# Changes to a Minibinder at a Polar, Helical Site on a C_GCAxxG_C_C Family Protein

## The target and its site

The target was a C_GCAxxG_C_C family protein from *Dictyoglomus thermophilum*, and the sequence used may be a single domain of it.

Target sequence: MKRKKAISYFNQGYNCAQSVFSAFSDEFGINKEIARSIASGFGAGFGRLQETCGVVTGAIMVIGCKYFKRNDCPCSKEIVYQKTRDFISRFKERNGTINCLELIGVDFNTEEGMQTAKKKNLFRDKCEKYVRDACEILEEIV

The binder was a 78-residue helical minibinder.

Starting design: GLADLERIVRATLRLVARNGEEQVEREHLDDLQRYASARDWREAARPARAALVALVENTGDKDAYAVLDELDDKFFPF

Modelled complex:
Amino acid sequence: MKRKKAISYFNQGYNCAQSVFSAFSDEFGINKEIARSIASGFGAGFGRLQETCGVVTGAIMVIGCKYFKRNDCPCSKEIVYQKTRDFISRFKERNGTINCLELIGVDFNTEEGMQTAKKKNLFRDKCEKYVRDACEILEEIV
Amino acid sequence: GLADLERIVRATLRLVARNGEEQVEREHLDDLQRYASARDWREAARPARAALVALVENTGDKDAYAVLDELDDKFFPF
Repeated sequence: MKRKKAISYFNQGYNCAQSVFSAFSDEFGINKEIARSIASGFGAGFGRLQETCGVVTGAIMVIGCKYFKRNDCPCSKEIVYQKTRDFISRFKERNGTINCLELIGVDFNTEEGMQTAKKKNLFRDKCEKYVRDACEILEEIV
Repeated sequence: GLADLERIVRATLRLVARNGEEQVEREHLDDLQRYASARDWREAARPARAALVALVENTGDKDAYAVLDELDDKFFPF
């Protein structure tokens, strides 16, 4: 269900972080448009810097919302960190890296790289898979 | 602009009709038709994108691919 929502949002043109985070946001009482705003700068590896993949940062937002409890001294911080490491480990097992440039395989900030990404459909073929993977892992550990 | 969105949304509706409405998830089709009927081209853009993705994935229609590429280049750049 969450995976289907995230893929639907991604197909509607939201970025990877928005898609993953807003698919879970109503479980936490967070308005969907607020979730999309919070996640918006994390797409394309921090606004096209091709650093950390937006599905990863979106998933970390979900983990924080699920496990952080302001009144639960200091156990929830450690739980949040443990779940974050677990997510990263599982994502790397599937995909090798959490870095957008490495995941996509081209520098889309160059004319040549962008043309390659479009010609080979790298954004749709690869990033939809990563959205699916992130949501599957979240469904296992959240 | 808005004129480009209108053209793209209308092309999307023609492609949906050509390939069959069953190719598109009901929610996206309903939203697309509703916003297009209201001439709300900005709101129609996202369900149109979802429809185009479905047409490309389910049918391989080259015209749907071309319209999706244009929509992304102009309104939903990666």

The site combined several kinds of surface. Target residues S8, F10, N11 and Q12 lay on a helix that ran into a loop at G13 and Y14. Charged K118, R124, D125 and E128 lined another helical stretch, while A44, F108 and F123 offered a greasy patch beside R48. On the binder, helix 3 faced the N11 region, helix 4 lay near the charged residues, and the C-terminal tail reached the greasy patch.

All structures and binding outcomes described here were computed, not measured in the laboratory. Each variant was compared with the running best, at first the starting design, and replaced it only if predicted to be better.

## R46L/F76H

R46, on the binder's helix 3, hydrogen-bonded to the backbone of target Q12 and to target Y14, and lay against both. F76, in the C-terminal tail, rested on target G13. With R46L/F76H, the binder was predicted to bind the target far less tightly, and the starting design remained the running best. The model gave no reliable placement, so the new contacts are unknown. Leucine cannot form arginine's side-chain hydrogen bonds, which probably contributed, but F76H changed as well.

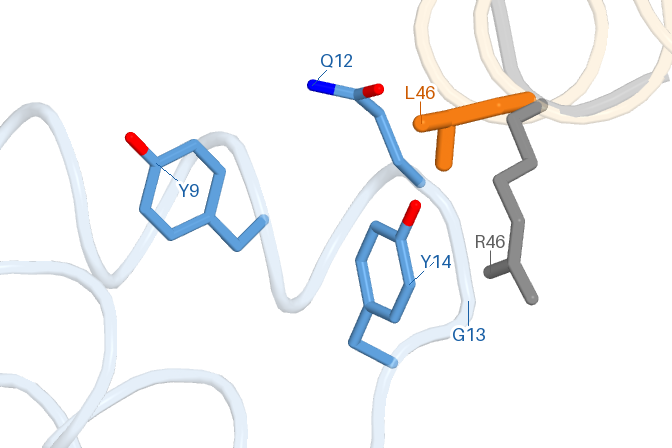
Binder swap R46L, old side chain gray and new one orange, laid onto the earlier design's pose near target residues Y9, Q12, G13 and Y14 in blue. These views use one predicted model apiece and draw its polar contacts as dashes; only those that persist from model to model count as bonds in the text.

## E25F/R46V/Y65F

The next variant again replaced R46, with its bonds to target Q12 and Y14. It also changed E25, a loop residue just grazing target K4, and Y65, a helix 4 residue hydrogen-bonded to target N121. The predicted binding verdict for E25F/R46V/Y65F was much worsened, and the running best stood. No trustworthy pose emerged. V46 and F65 both lacked the polar groups they replaced, a plausible shared cause that this variant could not divide between them.

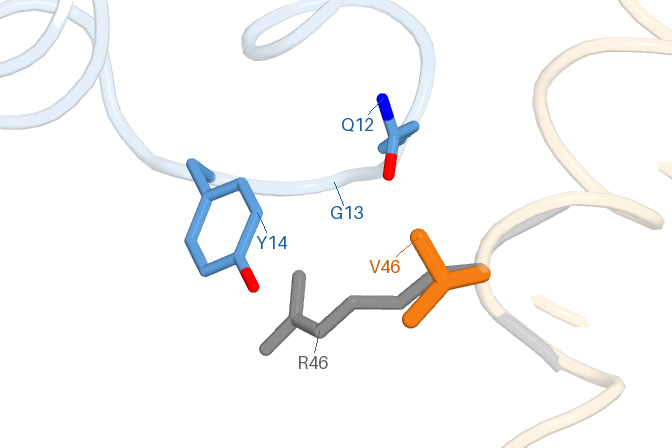
Binder swap R46V laid onto the earlier design's pose, with target residues Q12, G13 and Y14.

## V53K/F76M/F78Q

V53, on helix 3, lay against target N11, and F76 against G13. F78, at the end of the tail, was buried among target A44, F108, F123 and C127, while its backbone hydrogen-bonded to R48. With V53K/F76M/F78Q, binding was predicted to come out far weaker than for the running best, which was kept. K53 gained a hydrogen bond to target N11 and a salt bridge with E128, yet M76 made only slight contact with Q12 and G13. Q78 kept the backbone bond to R48 but, of its side-chain partners, only F123. The likely cost was a polar side chain in a greasy pocket.

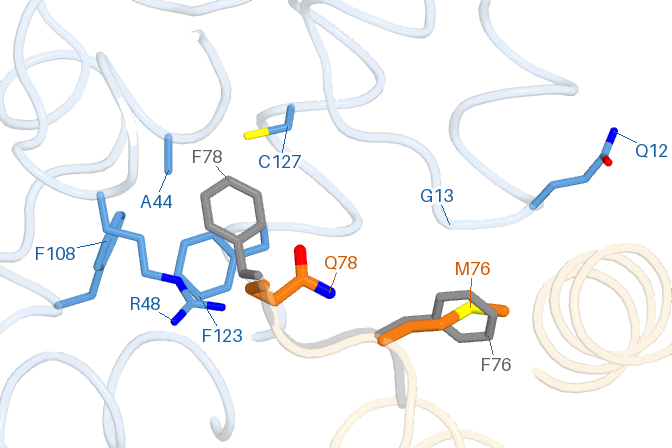
Binder swaps F78Q and F76M near target residues Q12, G13, A44, R48, F108, F123 and C127.

## E57R/L68I/D73P

E57, on helix 3, sat near target E128, a pairing of like charges. On helix 4, L68 brushed target R124 and D73 formed a salt bridge with target K118. Upon E57R/L68I/D73P, the complex with the target was predicted to form far less readily, so nothing was carried forward. The pose was too uncertain to read. Proline cannot carry aspartate's charge and fits poorly within a helix, making D73P a suspect, though not a proven one.

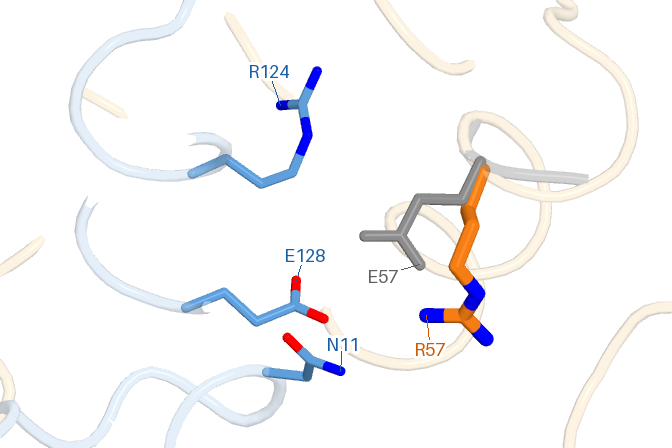
Binder swap E57R laid onto the earlier design's pose, with target residues N11, R124 and E128.

## H28D/R49K/F76Q

H28, on helix 2, hydrogen-bonded to target S8 and lay against Q12. R49, on helix 3, hydrogen-bonded to the backbones of target F10 and N11 and covered N11, Q12 and G13. F76 still rested on G13. With H28D/R49K/F76Q, the binder was predicted to bind the target far less tightly, and the running best was unchanged. Its contacts could not be assigned with confidence. Lysine keeps arginine's charge but has fewer hydrogen-bonding groups, which may have mattered at 49.

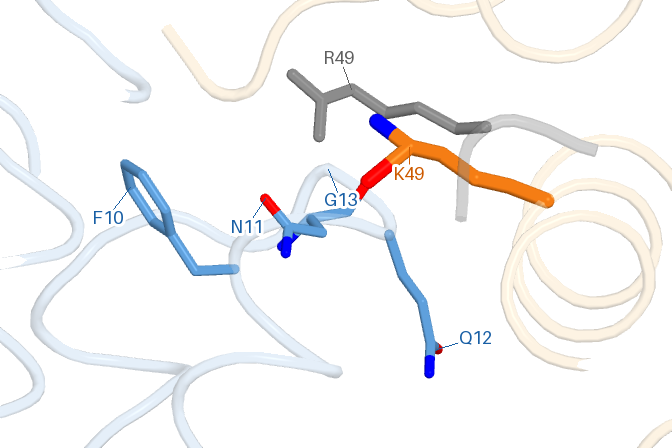
Binder swap R49K near target residues F10, N11, Q12 and G13.

## R46K/A50G/F76L

Here R46, F76 and A50 changed together. A50, on helix 3, lay against target N11, and the two residues' backbones shared a hydrogen bond. The predicted binding verdict for R46K/A50G/F76L was much worsened, leaving the running best in place. Again no dependable pose was available. Glycine makes a helix more flexible, so A50G may have disturbed the backbone at N11, but the other two swaps could equally have contributed.

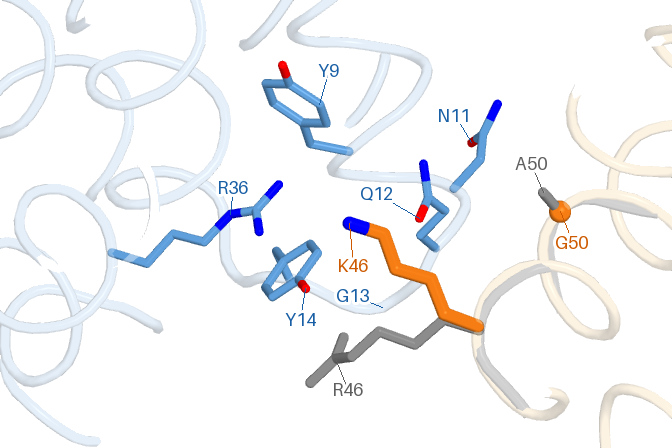
Binder swaps R46K and A50G laid onto the earlier design's pose, with target residues Y9, N11, Q12, G13, Y14 and R36.

## E57R/Y65N

E57R returned, now with Y65N. E57 faced the like charge of target E128, and Y65 hydrogen-bonded to target N121. With E57R/Y65N, binding was predicted to come out stronger than for the running best, and the variant became the new running best. R57 formed a salt bridge with target E128, although it also sat near the like-charged R124. N65 hydrogen-bonded to R124 instead of N121. Turning a repulsion into an attraction at E128 is the likeliest reason, with the share owed to N65 unresolved.

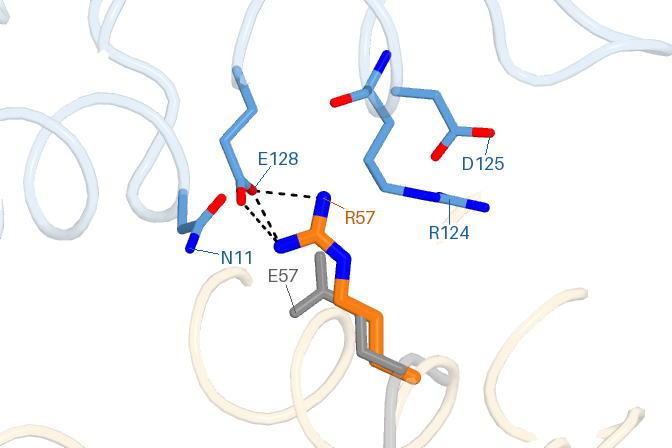
Binder swap E57R near target residues N11, R124, D125 and E128.

## V16I/R46H/F78V

V16, on helix 1, had no steady contact with the target. R46 held the Q12 backbone and Y14, and F78 filled the pocket formed by target A44, I104, F108, F123 and C127. Upon V16I/R46H/F78V, the complex with the target was predicted to form more readily, and all three swaps were carried forward. H46 kept the hydrogen bond to the Q12 backbone and its contact with Y14. V78 kept the backbone bond to R48 and stayed against F108 and F123. Elsewhere, binder D72 gained a salt bridge with target R124, while N65 lost its bond there. That new charge pairing may have helped, but no single swap can be credited.

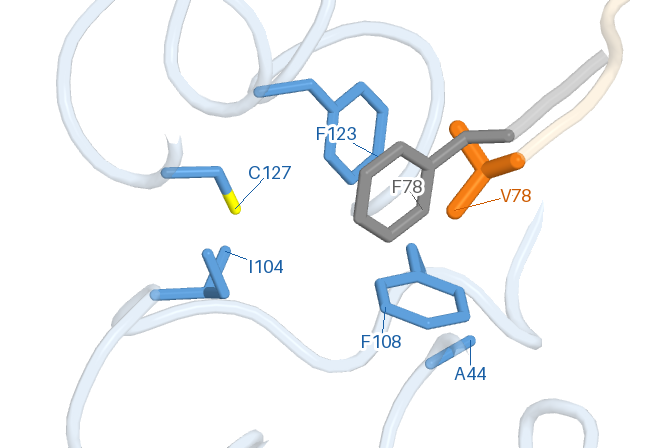
Binder swap F78V near target residues A44, I104, F108, F123 and C127.

## H28Y/V53I/T59N

H28 still bonded to target S8 and lay against Q12, V53 only grazed N11, and T59, on helix 3, touched nothing steadily. With H28Y/V53I/T59N, the binder was predicted to bind the target about as tightly as before, so the running best was retained. Y28 kept the bond to S8 and rested on both S8 and Q12, I53 sat more firmly against N11, and N59 stayed idle. The old contacts survived, consistent with the small effect.

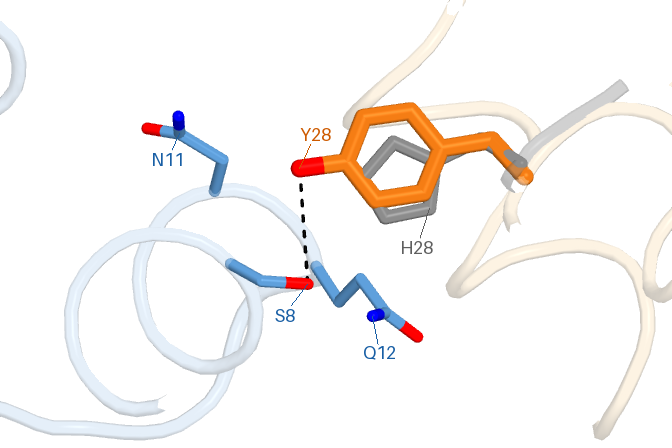
Binder swap H28Y near target residues S8, N11 and Q12.

## L68E/D72Y

Both swaps fell on helix 4, where L68 lay against target R124 and D72 formed a salt bridge with it. The predicted binding verdict for L68E/D72Y was much worsened, and the running best stayed. E68 made no steady contact despite its charge, and Y72 merely skimmed target K118 and F123. H28 also lost its contact with Q12, and R49 its contact with N11. Losing D72's negative charge beside R124 was probably part of the cost.

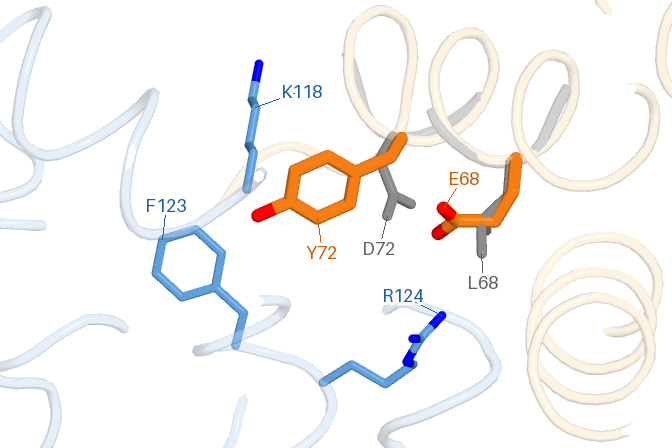
Binder swaps D72Y and L68E near target residues K118, F123 and R124.

## R49H/A50L/V78D

R49 bonded to the backbones of target F10 and N11, A50 paired with N11 through its backbone, and V78 lay against F108 and F123. With R49H/A50L/V78D, binding was predicted to come out far weaker than for the running best, which went forward unchanged. The new arrangement could not be modelled reliably. An aspartate placed against two phenylalanines is an evident mismatch, but all three positions were in contact with the target.

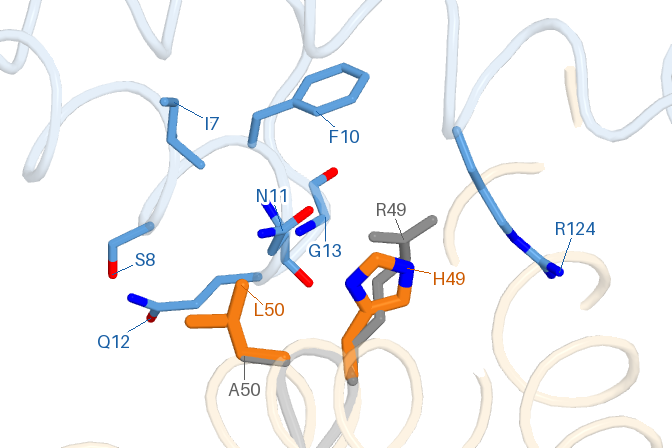
Binder swaps R49H and A50L laid onto the earlier design's pose, with target residues I7, S8, F10, N11, Q12, G13 and R124.

## V53I/F75Y

V53I was tried again, this time with F75Y. V53 grazed target N11, and F75, on helix 4, had no steady contact with the target. Upon V53I/F75Y, the complex was predicted to form about as readily, and the running best was kept. I53 again settled against N11 and Y75 remained without a partner. The slightly larger greasy side chain at 53 seemed tolerated rather than useful.

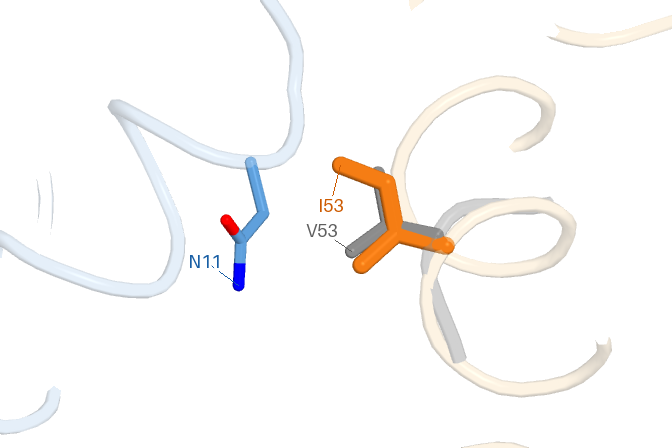
Binder swap V53I near target residue N11.

## A50M/D73A

A50 lay against target N11 and Q12 as well as sharing its backbone bond with N11, and D73 held its salt bridge with target K118. With A50M/D73A, the binder was predicted to bind the target far less tightly, so the running best did not change. No clear pose resulted. Methionine is much larger than alanine, and A73 has no charge to offer K118, so either swap could have been responsible.

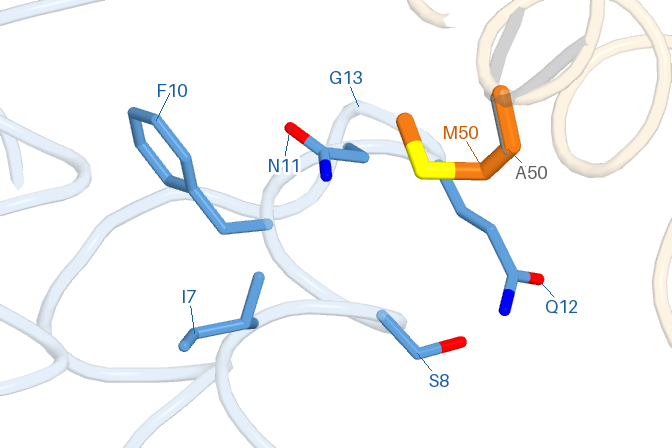
Binder swap A50M laid onto the earlier design's pose, with target residues I7, S8, F10, N11, Q12 and G13.

## P47W/A50Y

P47, on helix 3, just grazed target Q12, while A50 kept its close contact with N11 and Q12. The predicted binding verdict for P47W/A50Y was much worsened, and the running best held. The model could not place the variant convincingly. Two bulky aromatic rings probably demanded more room than this face of the helix allowed.

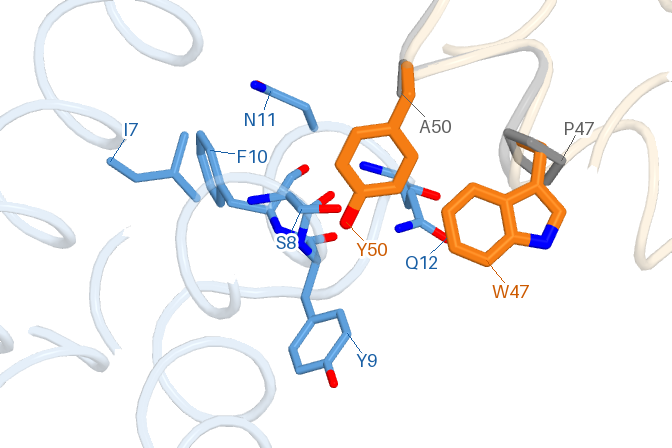
Binder swaps A50Y and P47W laid onto the earlier design's pose, with target residues I7, S8, Y9, F10, N11 and Q12.

## R57H/F76H/V78M

R57 formed its salt bridge with target E128, F76 rested on G13, and V78 lay against F108 and F123. With R57H/F76H/V78M, binding was predicted to come out far weaker than for the running best, which remained. H76 still touched G13, and M78 kept its partners and added A44. H57, however, had no steady contact, so the lost salt bridge is the clearest candidate.

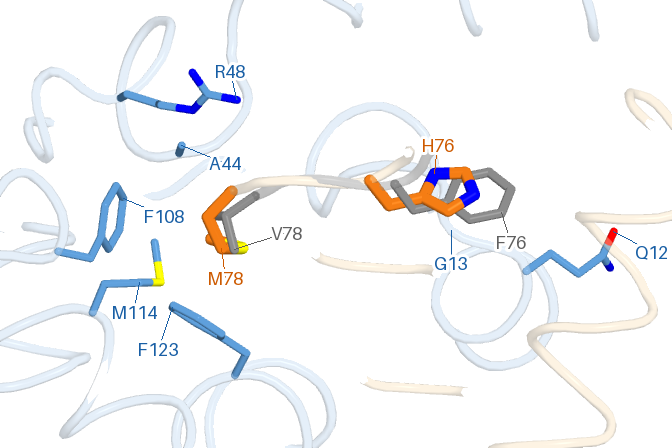
Binder swaps V78M and F76H near target residues Q12, G13, A44, R48, F108, M114 and F123.

## H28Q/D72E

H28 bonded to target S8 and lay against Q12, and D72 formed its salt bridge with R124. Upon H28Q/D72E, the complex with the target was predicted to form less readily, and the running best was kept. Yet Q28 and E72 preserved the contacts of the residues they replaced, and N65 regained a hydrogen bond to R124. The contacts do not explain the loss.

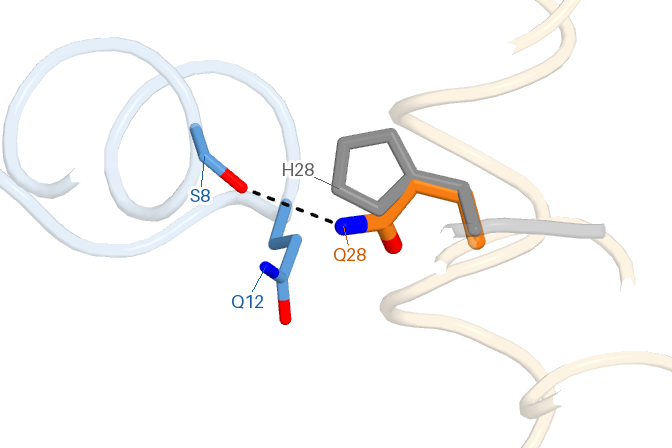
Binder swap H28Q near target residues S8 and Q12.

## A50S/R57E/L68E

A50 held its place at target N11 and Q12, R57 paired with E128, and L68 lay against R124. With A50S/R57E/L68E, the binder was predicted to bind the target far less tightly, and the running best was left as it was. The pose was not dependable. R57E restored an acid near E128, a likely penalty, though the other swaps may have added to it.

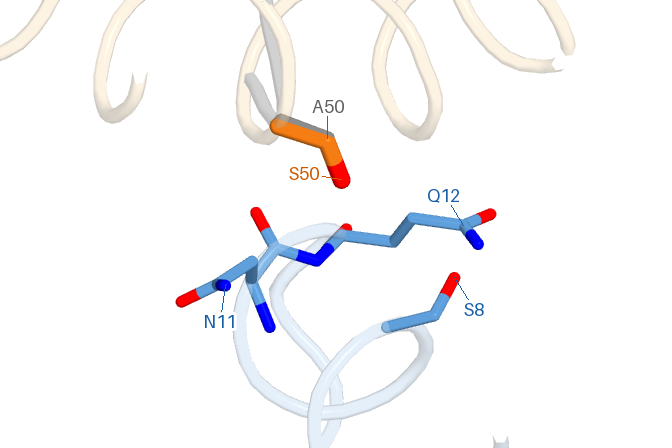
Binder swap A50S laid onto the earlier design's pose, with target residues S8, N11 and Q12.

## The final design

The overall best was the variant that introduced V16I/R46H/F78V on top of E57R/Y65N. It was predicted to bind far better than the starting design.

Final design: GLADLERIVRATLRLIARNGEEQVEREHLDDLQRYASARDWREAAHPARAALVALVRNTGDKDANAVLDELDDKFFPV

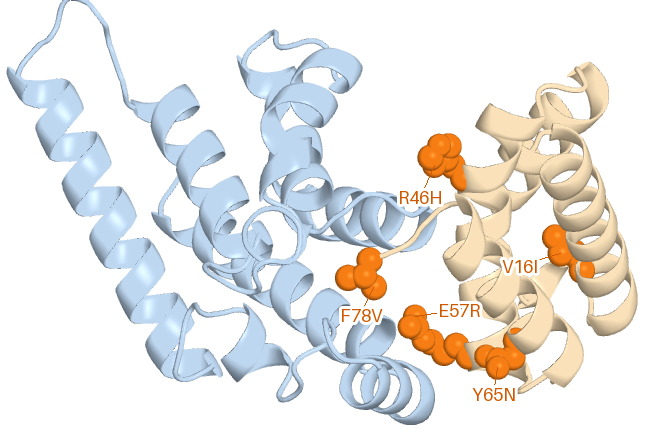
The whole final complex, with the target in pale blue, the binder in pale orange, and the side chains that differ from the start shown as orange spheres.

## What this target wants from a binder

The predictions favor a closely fitted helix 3 against the target's N11 region. Position 50 appeared to want alanine: glycine, serine, leucine, methionine and tyrosine all came in much weaker variants, though never alone. Arginine at 49 looked worth keeping for its bonds to the F10 and N11 backbones. Position 46 seemed to need a side chain that could bond to the Q12 backbone. Histidine did so in an improved variant, while leucine, valine and lysine appeared only in poor ones.

Charge should complement the target. Arginine at 57 suited E128, whereas histidine and glutamate there accompanied large losses. Aspartates at 72 and 73 matched R124 and K118, and leucine at 68 was best left alone.

In the tail, position 78 favored a greasy side chain against F108 and F123. Valine served well, polar glutamine and aspartate came with large losses, and methionine's failure was confounded by R57H. Phenylalanine at 76 was never bettered. At 28, histidine or tyrosine seemed acceptable, and isoleucine at 53 was neutral. The chief things to avoid were bulk at 50, an acid facing E128, and polar groups in the greasy patch. Because every variant combined swaps, these remain inferences to be tested one at a time.